# Nanobody mutations against a bacterial HTH hxlR-type protein

The target is an HTH hxlR-type domain-containing protein from Bacteria, and the binder is a nanobody. Both are numbered sequentially along the chains shown.

Target sequence: MVIQPPKTYSCAFTFTLDKISGKWKSLVLWYLSNGTLRYSELRKHLAPITQKMLTQTLRELEADALIVRTVYPVVPPKVEYSLTPSAQKLVPIFHMLQEWGIEVGGELGVITACGLKK

Starting nanobody: QVQLVESGGGLVQAEGSLRLSCLVSGDIGIIYSLGWYRQAPGKQREFVARIYGNGLTEYADSVRGRFTISKDNSKKTLYLQMGSLQPEDTAVYYCRLLSDGIYWGQGTQVTVSS

This is the structural model for those sequences.
């Protein structure tokens, strides 16, 4: 039996990008950095994301151990998503990105809203 | 208008305790984090403690184990419980909110006598 060596990266930042890069992955992680959310709440935050794209994004993040999918056995079923302990370490980093966006995007006058609408 | 109002500062002897409060009011969107910063005379403002929306906390090394940050979402209030206070903790303490923007309070003076 031949055991394949694990994938390696020449740079830690390249590893990071492989796991979290892309519009939808980063945004899912960002919204979950503020707490546990249901599928419908994520979809509302990420409009106009398609159901297919959100489902695929969540599957990939779960496979990479960045999120936890929790199913509650109630009627109708309650499904929630939250960050894993390893992904929790990204929370301060995402908040620094938000601060940068407030400063740079705010000076350009292009920031409208970030977060769940009422 | 978003407003942050600190209270609970004062004069305390070394090894004493204080509890700071920060009342957050106004039309606030999603709170991404709340935190405490401090500035001693002639020094730059420095990070003290932060609590994120999901409950994760961070502390500066100089206060870890002595200070505890917490929040009460129903009262829209951030707290800093400060224990084992030393003269080096003397500073103006500021509350900071990260939401749709960055907001600061006016500060509350903490003075620790030896």
């Amino acid at each position: 039996m031949v055991i394949q060596p694990p994938k390696t990266y020449s740079c830690a930042f390249t590893f990071t990008l492989d796991k979290i890069s892309g519009k939808w992955k980063s945004l899912v992680l960002w919204y979950l950095s503020n707490g546990t959310l249901r599928y419908s709440e994520l979809r509302k935050h990420l409009a106009p994301i398609t159901q297919k794209m959100l489902t695929q994004t969540l599957r990939e993040l779960e496979a990479d151990a960045l999120i936890v999918r929790t199913v509650y056995p109630v009627v109708p079923p309650k499904v929630e998503y939250s960050l894993t302990p390893s992904a929790q370490k990204l929370v301060p980093i995402f908040h620094m990105l938000q601060e940068w966006g407030i400063e740079v995007g705010g000076e350009l006058g292009v920031i409208t809203a970030c977060g769940l609408k009422k | 208008q978003v407003q942050l109002v600190e209270s609970g500062g004062g004069l305390v002897q070394a090894e004493g305790s204080l509890r700071l409060s920060c009342l957050v009011s106004g039309d606030i969107g999603i709170i991404y984090s709340l935190g405490w910063y401090r500035q001693a005379p002639g020094k730059q403002r420095e990070f003290v403690a932060r609590i994120y929306g999901n409950g994760l906390t961070e502390y500066a090394d100089s206060v870890r184990g002595r200070f505890t940050i917490s929040k009460d979402n129903s009262k829209k209030t951030l707290y800093l419980q400060m224990g084992s206070l030393q003269p080096e903790d003397t500073a103006v303490y500021y509350c900071r909110l990260l939401s749709d923007g960055i907001y600061w309070g006016q500060g509350t003076q903490v003075t620790v006598s030896s």

The structures and binding effects described here all come from computation; none was measured in a laboratory.

## Step 1: Y52L + E58V

With Y52L and E58V together, the nanobody is predicted to bind worse than the starting design. Both positions lie in CDR2, the second binding loop. Y52 packs against V91, P92 and H95 of the target, while E58 only grazes target P92. The model finds no reliable placement for the double mutant, so its new contacts cannot be read. Leucine lacks tyrosine's aromatic ring, which probably costs some cover over that patch, though E58V may contribute too. The starting design remains the working design.

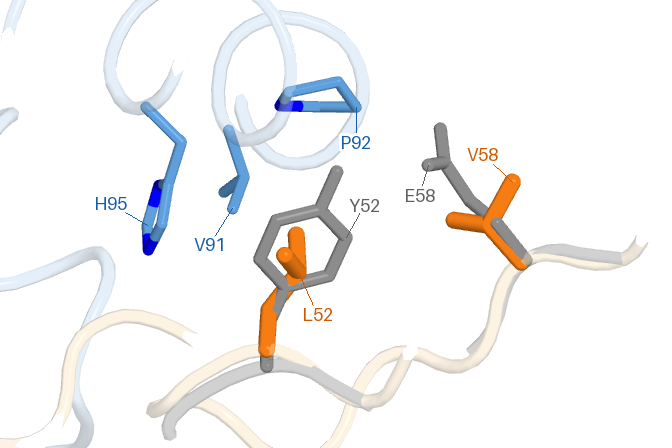
Y52L and E58V laid onto the earlier design's pose, with the old side chains gray, the new ones orange and target residues V91, P92 and H95 blue. In every panel, a dashed line is a polar contact in that particular model; a bond that most other predictions lack is treated as absent in the text.

## Step 2: G53Q + R96N

Predicted binding is weaker when G53Q in CDR2 is combined with R96N in CDR3. In the working design, G53 makes slight contact with target N34, and R96 forms a salt bridge with target E99. Again the modelled complex is too uncertain to show what replaces these contacts. Asparagine carries no charge, so it cannot keep the salt bridge, and this may be part of the loss. The two mutations are not separated, and neither is carried forward.

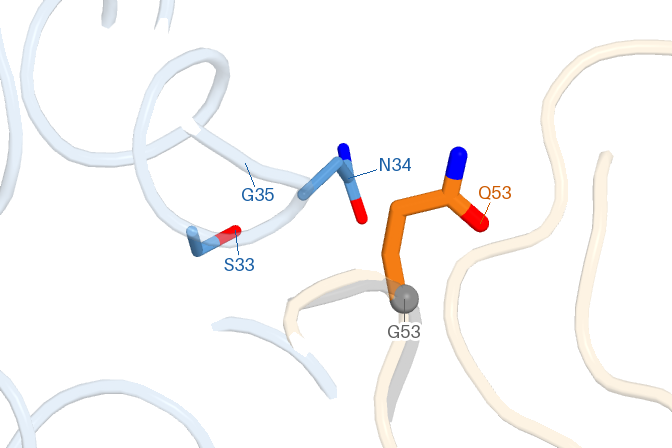
G53Q laid onto the earlier design's pose, beside target residues S33, N34 and G35.

## Step 3: I31N + Y32L

I31N and Y32L, neighbors in CDR1, give a design that is predicted to bind better. I31 hardly meets the target, whereas N31 packs on target W30 and its side chain hydrogen-bonds to that residue's backbone. Y32 had packed on target W30 and H95 and hydrogen-bonded to H95 and to the backbone of C114; L32 keeps only a slight touch on H95. Nearby, the backbone of I30 gains a hydrogen bond to target N34. Asparagine's polar side chain can make a bond that isoleucine's cannot, which may help outweigh the lost tyrosine contacts. Both mutations enter the working design.

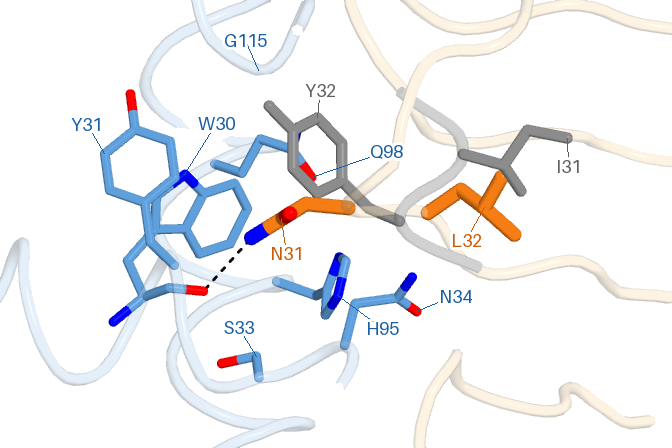
I31N and Y32L beside target residues W30, Y31, S33, N34, H95, Q98 and G115.

## Step 4: G29R + L56M + R96V

The combination of G29R, L56M and R96V leaves predicted binding about the same. R29, in CDR1, has only glancing contact with target Y31 and H45. M56, in CDR2, packs on target P92 just as L56 did. V96 loses the salt bridge to target E99 and finds no steady partner. The nanobody also shifts: N31 gives up its contacts with target W30, while I30 and L32 now pack there. These new nonpolar contacts may offset the lost polar ones. With no clear gain, the working design is unchanged.

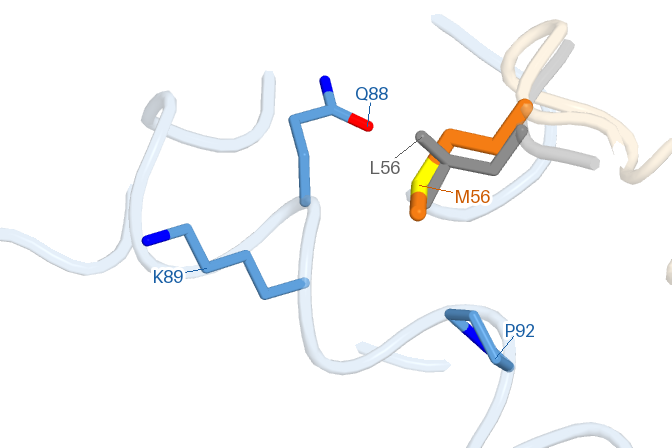
L56M beside target residues Q88, K89 and P92.

## Step 5: N54K + G101S

N54K in CDR2 plus G101S in CDR3 is predicted to bind worse. N54 hydrogen-bonds to both the side chain and the backbone of target Q88 and packs on target V91. G101 only brushes target I102. No dependable pose emerges for the variant. Lysine is longer than asparagine and lacks its amide group, so it may not reproduce the paired bonds to Q88; the share due to G101S is unknown. N54 and G101 stay in the working design.

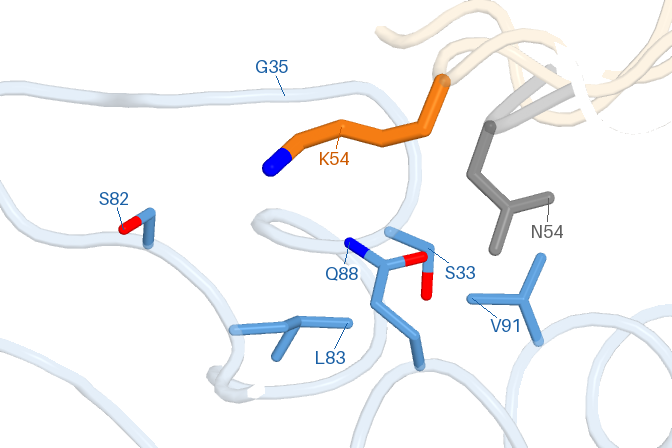
N54K beside target residues S33, G35, S82, L83, Q88 and V91.

## Step 6: S99Q + G101W

Putting S99Q and G101W into CDR3 makes predicted binding far weaker. Before the change, the backbone of S99 hydrogen-bonds to target Q98, and G101 lies lightly against target I102. The model cannot place the mutant with confidence. Glutamine is bulkier than serine and may disturb the backbone bond at position 99, but the tryptophan arrives at the same time and could matter as much. The working design keeps S99 and G101.

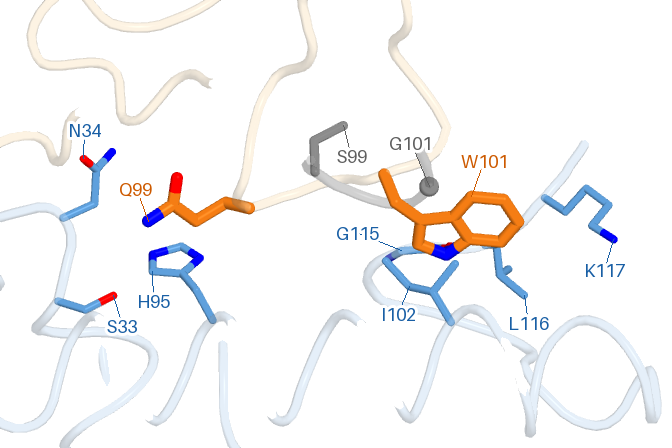
S99Q and G101W beside target residues S33, N34, H95, I102, G115, L116 and K117.

## Step 7: I30T + G53W

Predicted binding is stronger with I30T in CDR1 and G53W in CDR2. T30 packs on target N34 and L116, replacing I30's packing on target H45 and its backbone bond to N34. The larger change is at position 53. Where G53 barely met target N34, W53 packs on target W30, S33, V91, F94 and H95 and hydrogen-bonds to S33. Tryptophan's broad aromatic side chain can cover far more surface than glycine, a likely contributor to the gain, although I30T is not tested alone. The working design now carries both.

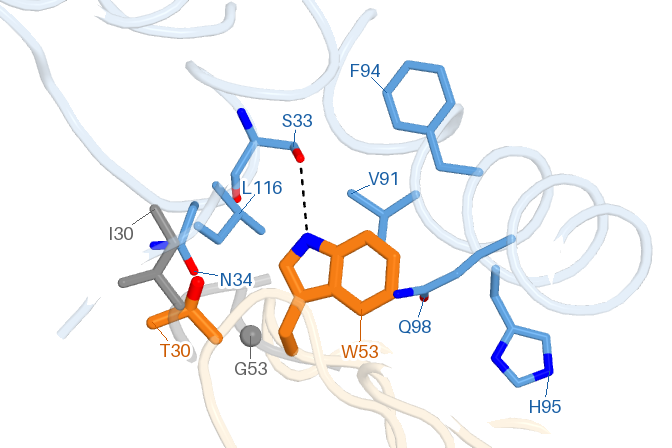
I30T and G53W beside target residues S33, N34, V91, F94, H95, Q98 and L116.

## Step 8: D27W + T30N + R96Y

D27W, T30N and R96Y together are predicted to bind worse. W27, like D27 before it, has no steady target contact. N30 loses T30's packing on target N34 and L116, keeping only light touches on Y31 and N34. Y96 replaces the salt bridge to target E99 with a hydrogen bond. The pose moves as well, and W53 loses its packing on target W30 and its bond to S33. Tyrosine has no charge to pair with E99, which may contribute. All three mutations are set aside.

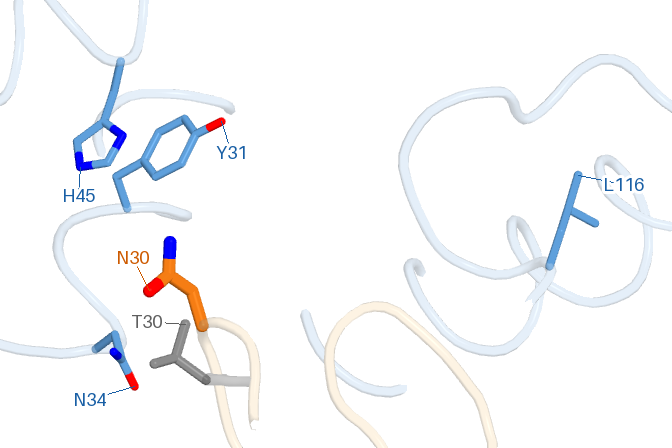
T30N beside target residues Y31, N34, H45 and L116.

## Step 9: L32A + L56M

With L32A in CDR1 and L56M in CDR2, the nanobody is predicted to bind better. Position 32 has no steady target contact before or after the change. At position 56, methionine packs on target P92, as leucine did. The listed contacts therefore do not explain the improvement, and nothing here shows which mutation produces it. A32 and M56 both join the working design.

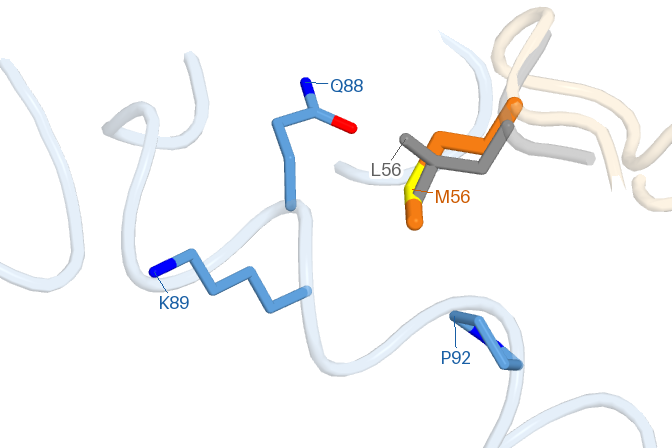
L56M beside target residues Q88, K89 and P92.

## Step 10: R96G + L98I + D100L

Three CDR3 mutations, R96G, L98I and D100L, make predicted binding far weaker. The working design has R96 in a salt bridge with target E99, L98 packed on target H95, Q98, E99 and I102, and D100 packed on target C114. None of these can be traced in the mutant, whose pose is unreliable. Glycine cannot supply arginine's charge, a possible factor, but R96V was tolerated in step 4, so that loss alone may not account for the drop. The working design stands.

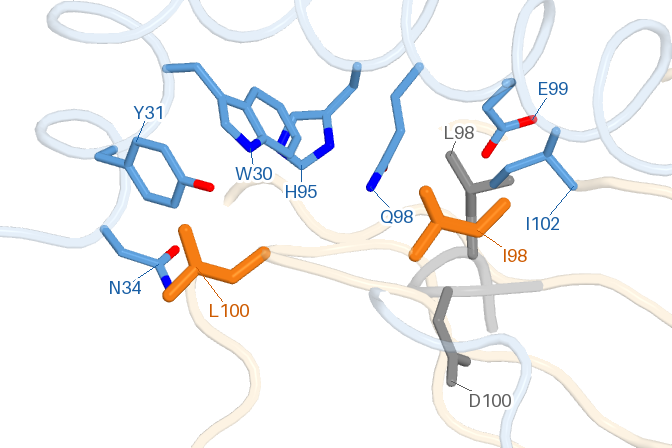
L98I and D100L beside target residues W30, Y31, N34, H95, Q98, E99 and I102.

## Step 11: W53S + N54V

W53S and N54V, side by side in CDR2, are predicted to bind far worse. S53 hydrogen-bonds to target N34 and to the backbone of S33, but the broad packing of W53 on target W30, V91, F94 and H95 is gone. V54 packs on target N34 and loses N54's hydrogen bonds to Q88. The pose shifts, and R50 drops its contacts with target H95. Serine is too small to cover what tryptophan covered, which probably explains part of the loss. W53 and N54 are retained.

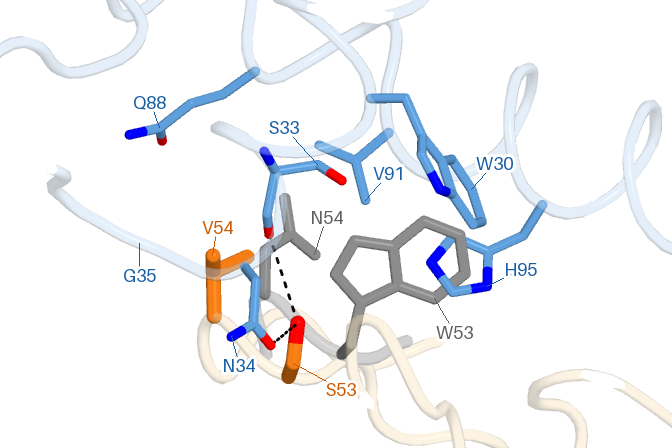
W53S and N54V beside target residues W30, S33, N34, G35, Q88, V91 and H95.

## Step 12: N31T + S33T

Predicted binding is weaker with N31T and S33T in CDR1. T31 still packs on target W30 and N34, but loses the hydrogen bonds N31 made to the backbone of W30 and to target S33. T33 keeps the binder's hydrogen bond to target H95 and adds packing there. Threonine lacks asparagine's amide group, so the lost bonds at position 31 are a plausible cause. The binder's N31 and S33 remain in the working design.

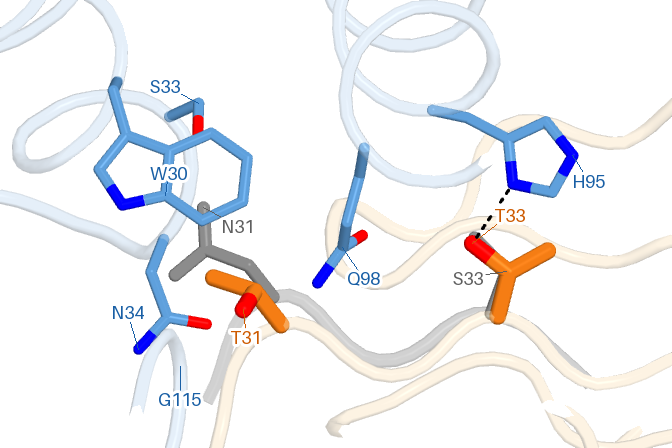
N31T and S33T beside target residues W30, S33, N34, H95, Q98 and G115.

## Step 13: R50M + L98K

R50M in CDR2 with L98K in CDR3 is predicted to bind far worse. M50 still packs on target H95 but loses R50's hydrogen bond to it. K98 appears well connected: it hydrogen-bonds to H95, forms a salt bridge with target E99 and packs on H95, E99 and I102. The contacts do not account for so large a drop. They do show that adding polar contacts need not improve predicted binding. Neither mutation is kept.

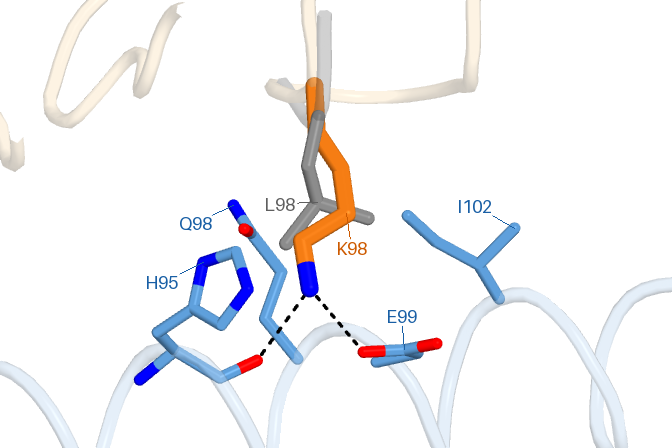
L98K beside target residues H95, Q98, E99 and I102.

## Step 14: G29V + L98V + G101R

G29V in CDR1, joined by L98V and G101R in CDR3, is predicted to bind better. Position 29 goes from no steady contact to a backbone-to-backbone hydrogen bond with target L116. V98 still packs on target H95, Q98 and E99, but no longer on I102. R101 touches I102 as lightly as G101 did. Elsewhere, T30 packs on target C114, and the backbone of N31 bonds to target Q98. The added backbone bonds may help, but the three mutations are not separated. All are carried forward.

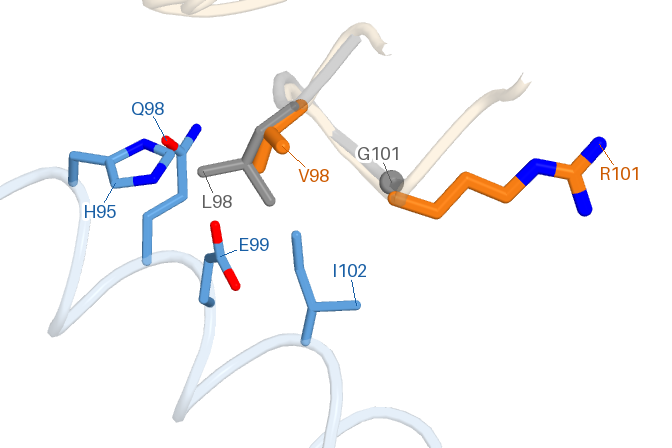
L98V and G101R beside target residues H95, Q98, E99 and I102.

## Step 15: R96K + D100E

Swapping in R96K and D100E, both in CDR3, changes predicted binding very little. K96 preserves the salt bridge with target E99. E100 makes only slight contact with target I102 and C114, much as D100 did with I102. Each mutation keeps the charge of the residue it replaces, which fits the near-equal result. Without an improvement, R96 and D100 stay.

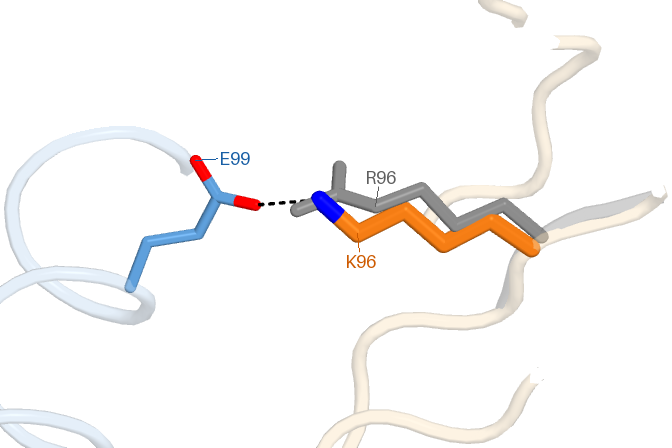
R96K beside target residue E99.

## Step 16: V29A + N54Q + V98I

The trio V29A, N54Q and V98I is predicted to bind far worse. It alters three established contacts: V29's backbone bond to target L116, N54's hydrogen bond to Q88 and packing on V91, and V98's packing on H95, Q98 and E99. The mutant's pose is too uncertain to show which survive. Glutamine keeps asparagine's amide but is longer, so it may fit less well at position 54; the other two changes could be equally important. The working design does not change.

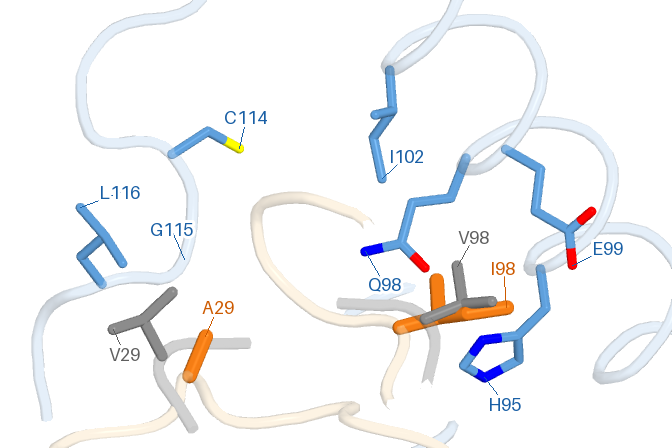
V29A and V98I beside target residues H95, Q98, E99, I102, C114, G115 and L116.

## Step 17: N31G + S33E + R96L

N31G, S33E and R96L together make predicted binding far weaker. Here N31 packs on target W30 and N34 and bonds to the backbone of W30, the binder's S33 bonds to target H95, and R96 pairs with target E99. The model gives no trustworthy pose for the mutant. Glycine has no side chain with which to replace N31's contacts, a likely part of the loss, though the individual effects remain unknown. None of the three is adopted.

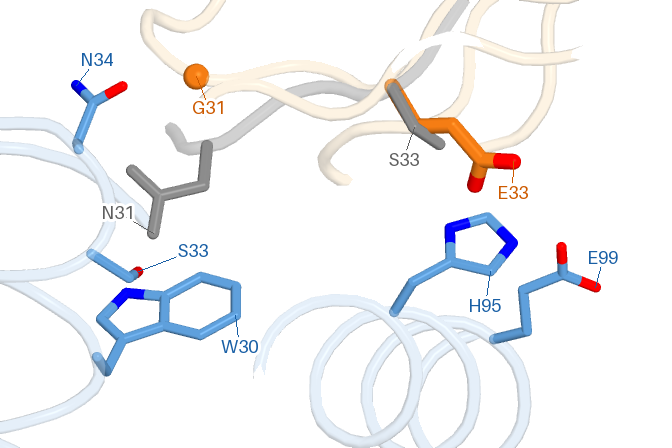
N31G and S33E laid onto the earlier design's pose, beside target residues W30, S33, N34, H95 and E99.

## The best design

The best design overall is the one reached in step 14. It is predicted to bind far better than the starting nanobody, and its modelled interface is confident.

Final nanobody: QVQLVESGGGLVQAEGSLRLSCLVSGDIVTNASLGWYRQAPGKQREFVARIYWNGMTEYADSVRGRFTISKDNSKKTLYLQMGSLQPEDTAVYYCRLVSDRIYWGQGTQVTVSS

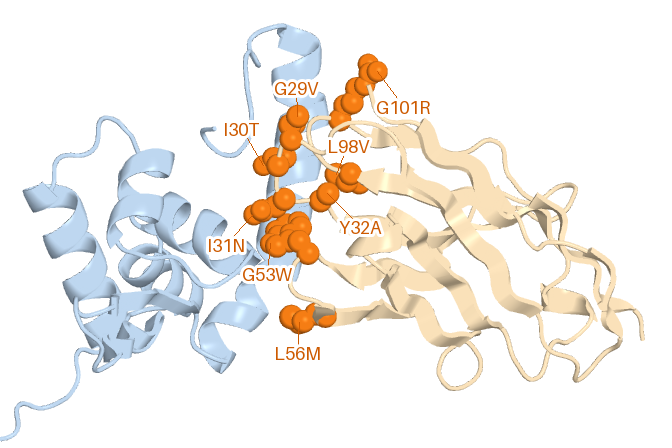
The whole final complex, with the target pale blue, the binder pale orange and the side chains that differ from the start shown as orange spheres.

## What this target wants from a binder

The predictions favor a CDR2 that covers the target's helical surface. A large aromatic residue at position 53 suits the patch around W30, V91, F94 and H95, and Y52 extends that cover to P92. Between these contacts and M56, N54 adds a polar link to Q88. Lysine, valine and glutamine at 54 all appear in weaker designs, though always alongside other mutations.

In CDR1, the favored residue at 31 is asparagine, which can both pack on W30 and bond to its backbone. A small polar serine at 33 serves H95. Position 32 needs no large side chain, and a backbone bond from position 29 to L116 accompanies the best prediction.

In CDR3, a positive charge at 96 suits E99, but the result with R96V warns against treating it as indispensable. Leucine or valine works at 98; isoleucine and lysine occur only in much weaker combinations. Keeping S99 preserves a backbone bond to Q98 in the best model.

The predictions advise against shrinking the aromatic cover, losing the amides at 31 and 54, or counting contacts as proof of strength. Because most mutations were tested in groups, these remain preferences, not isolated effects.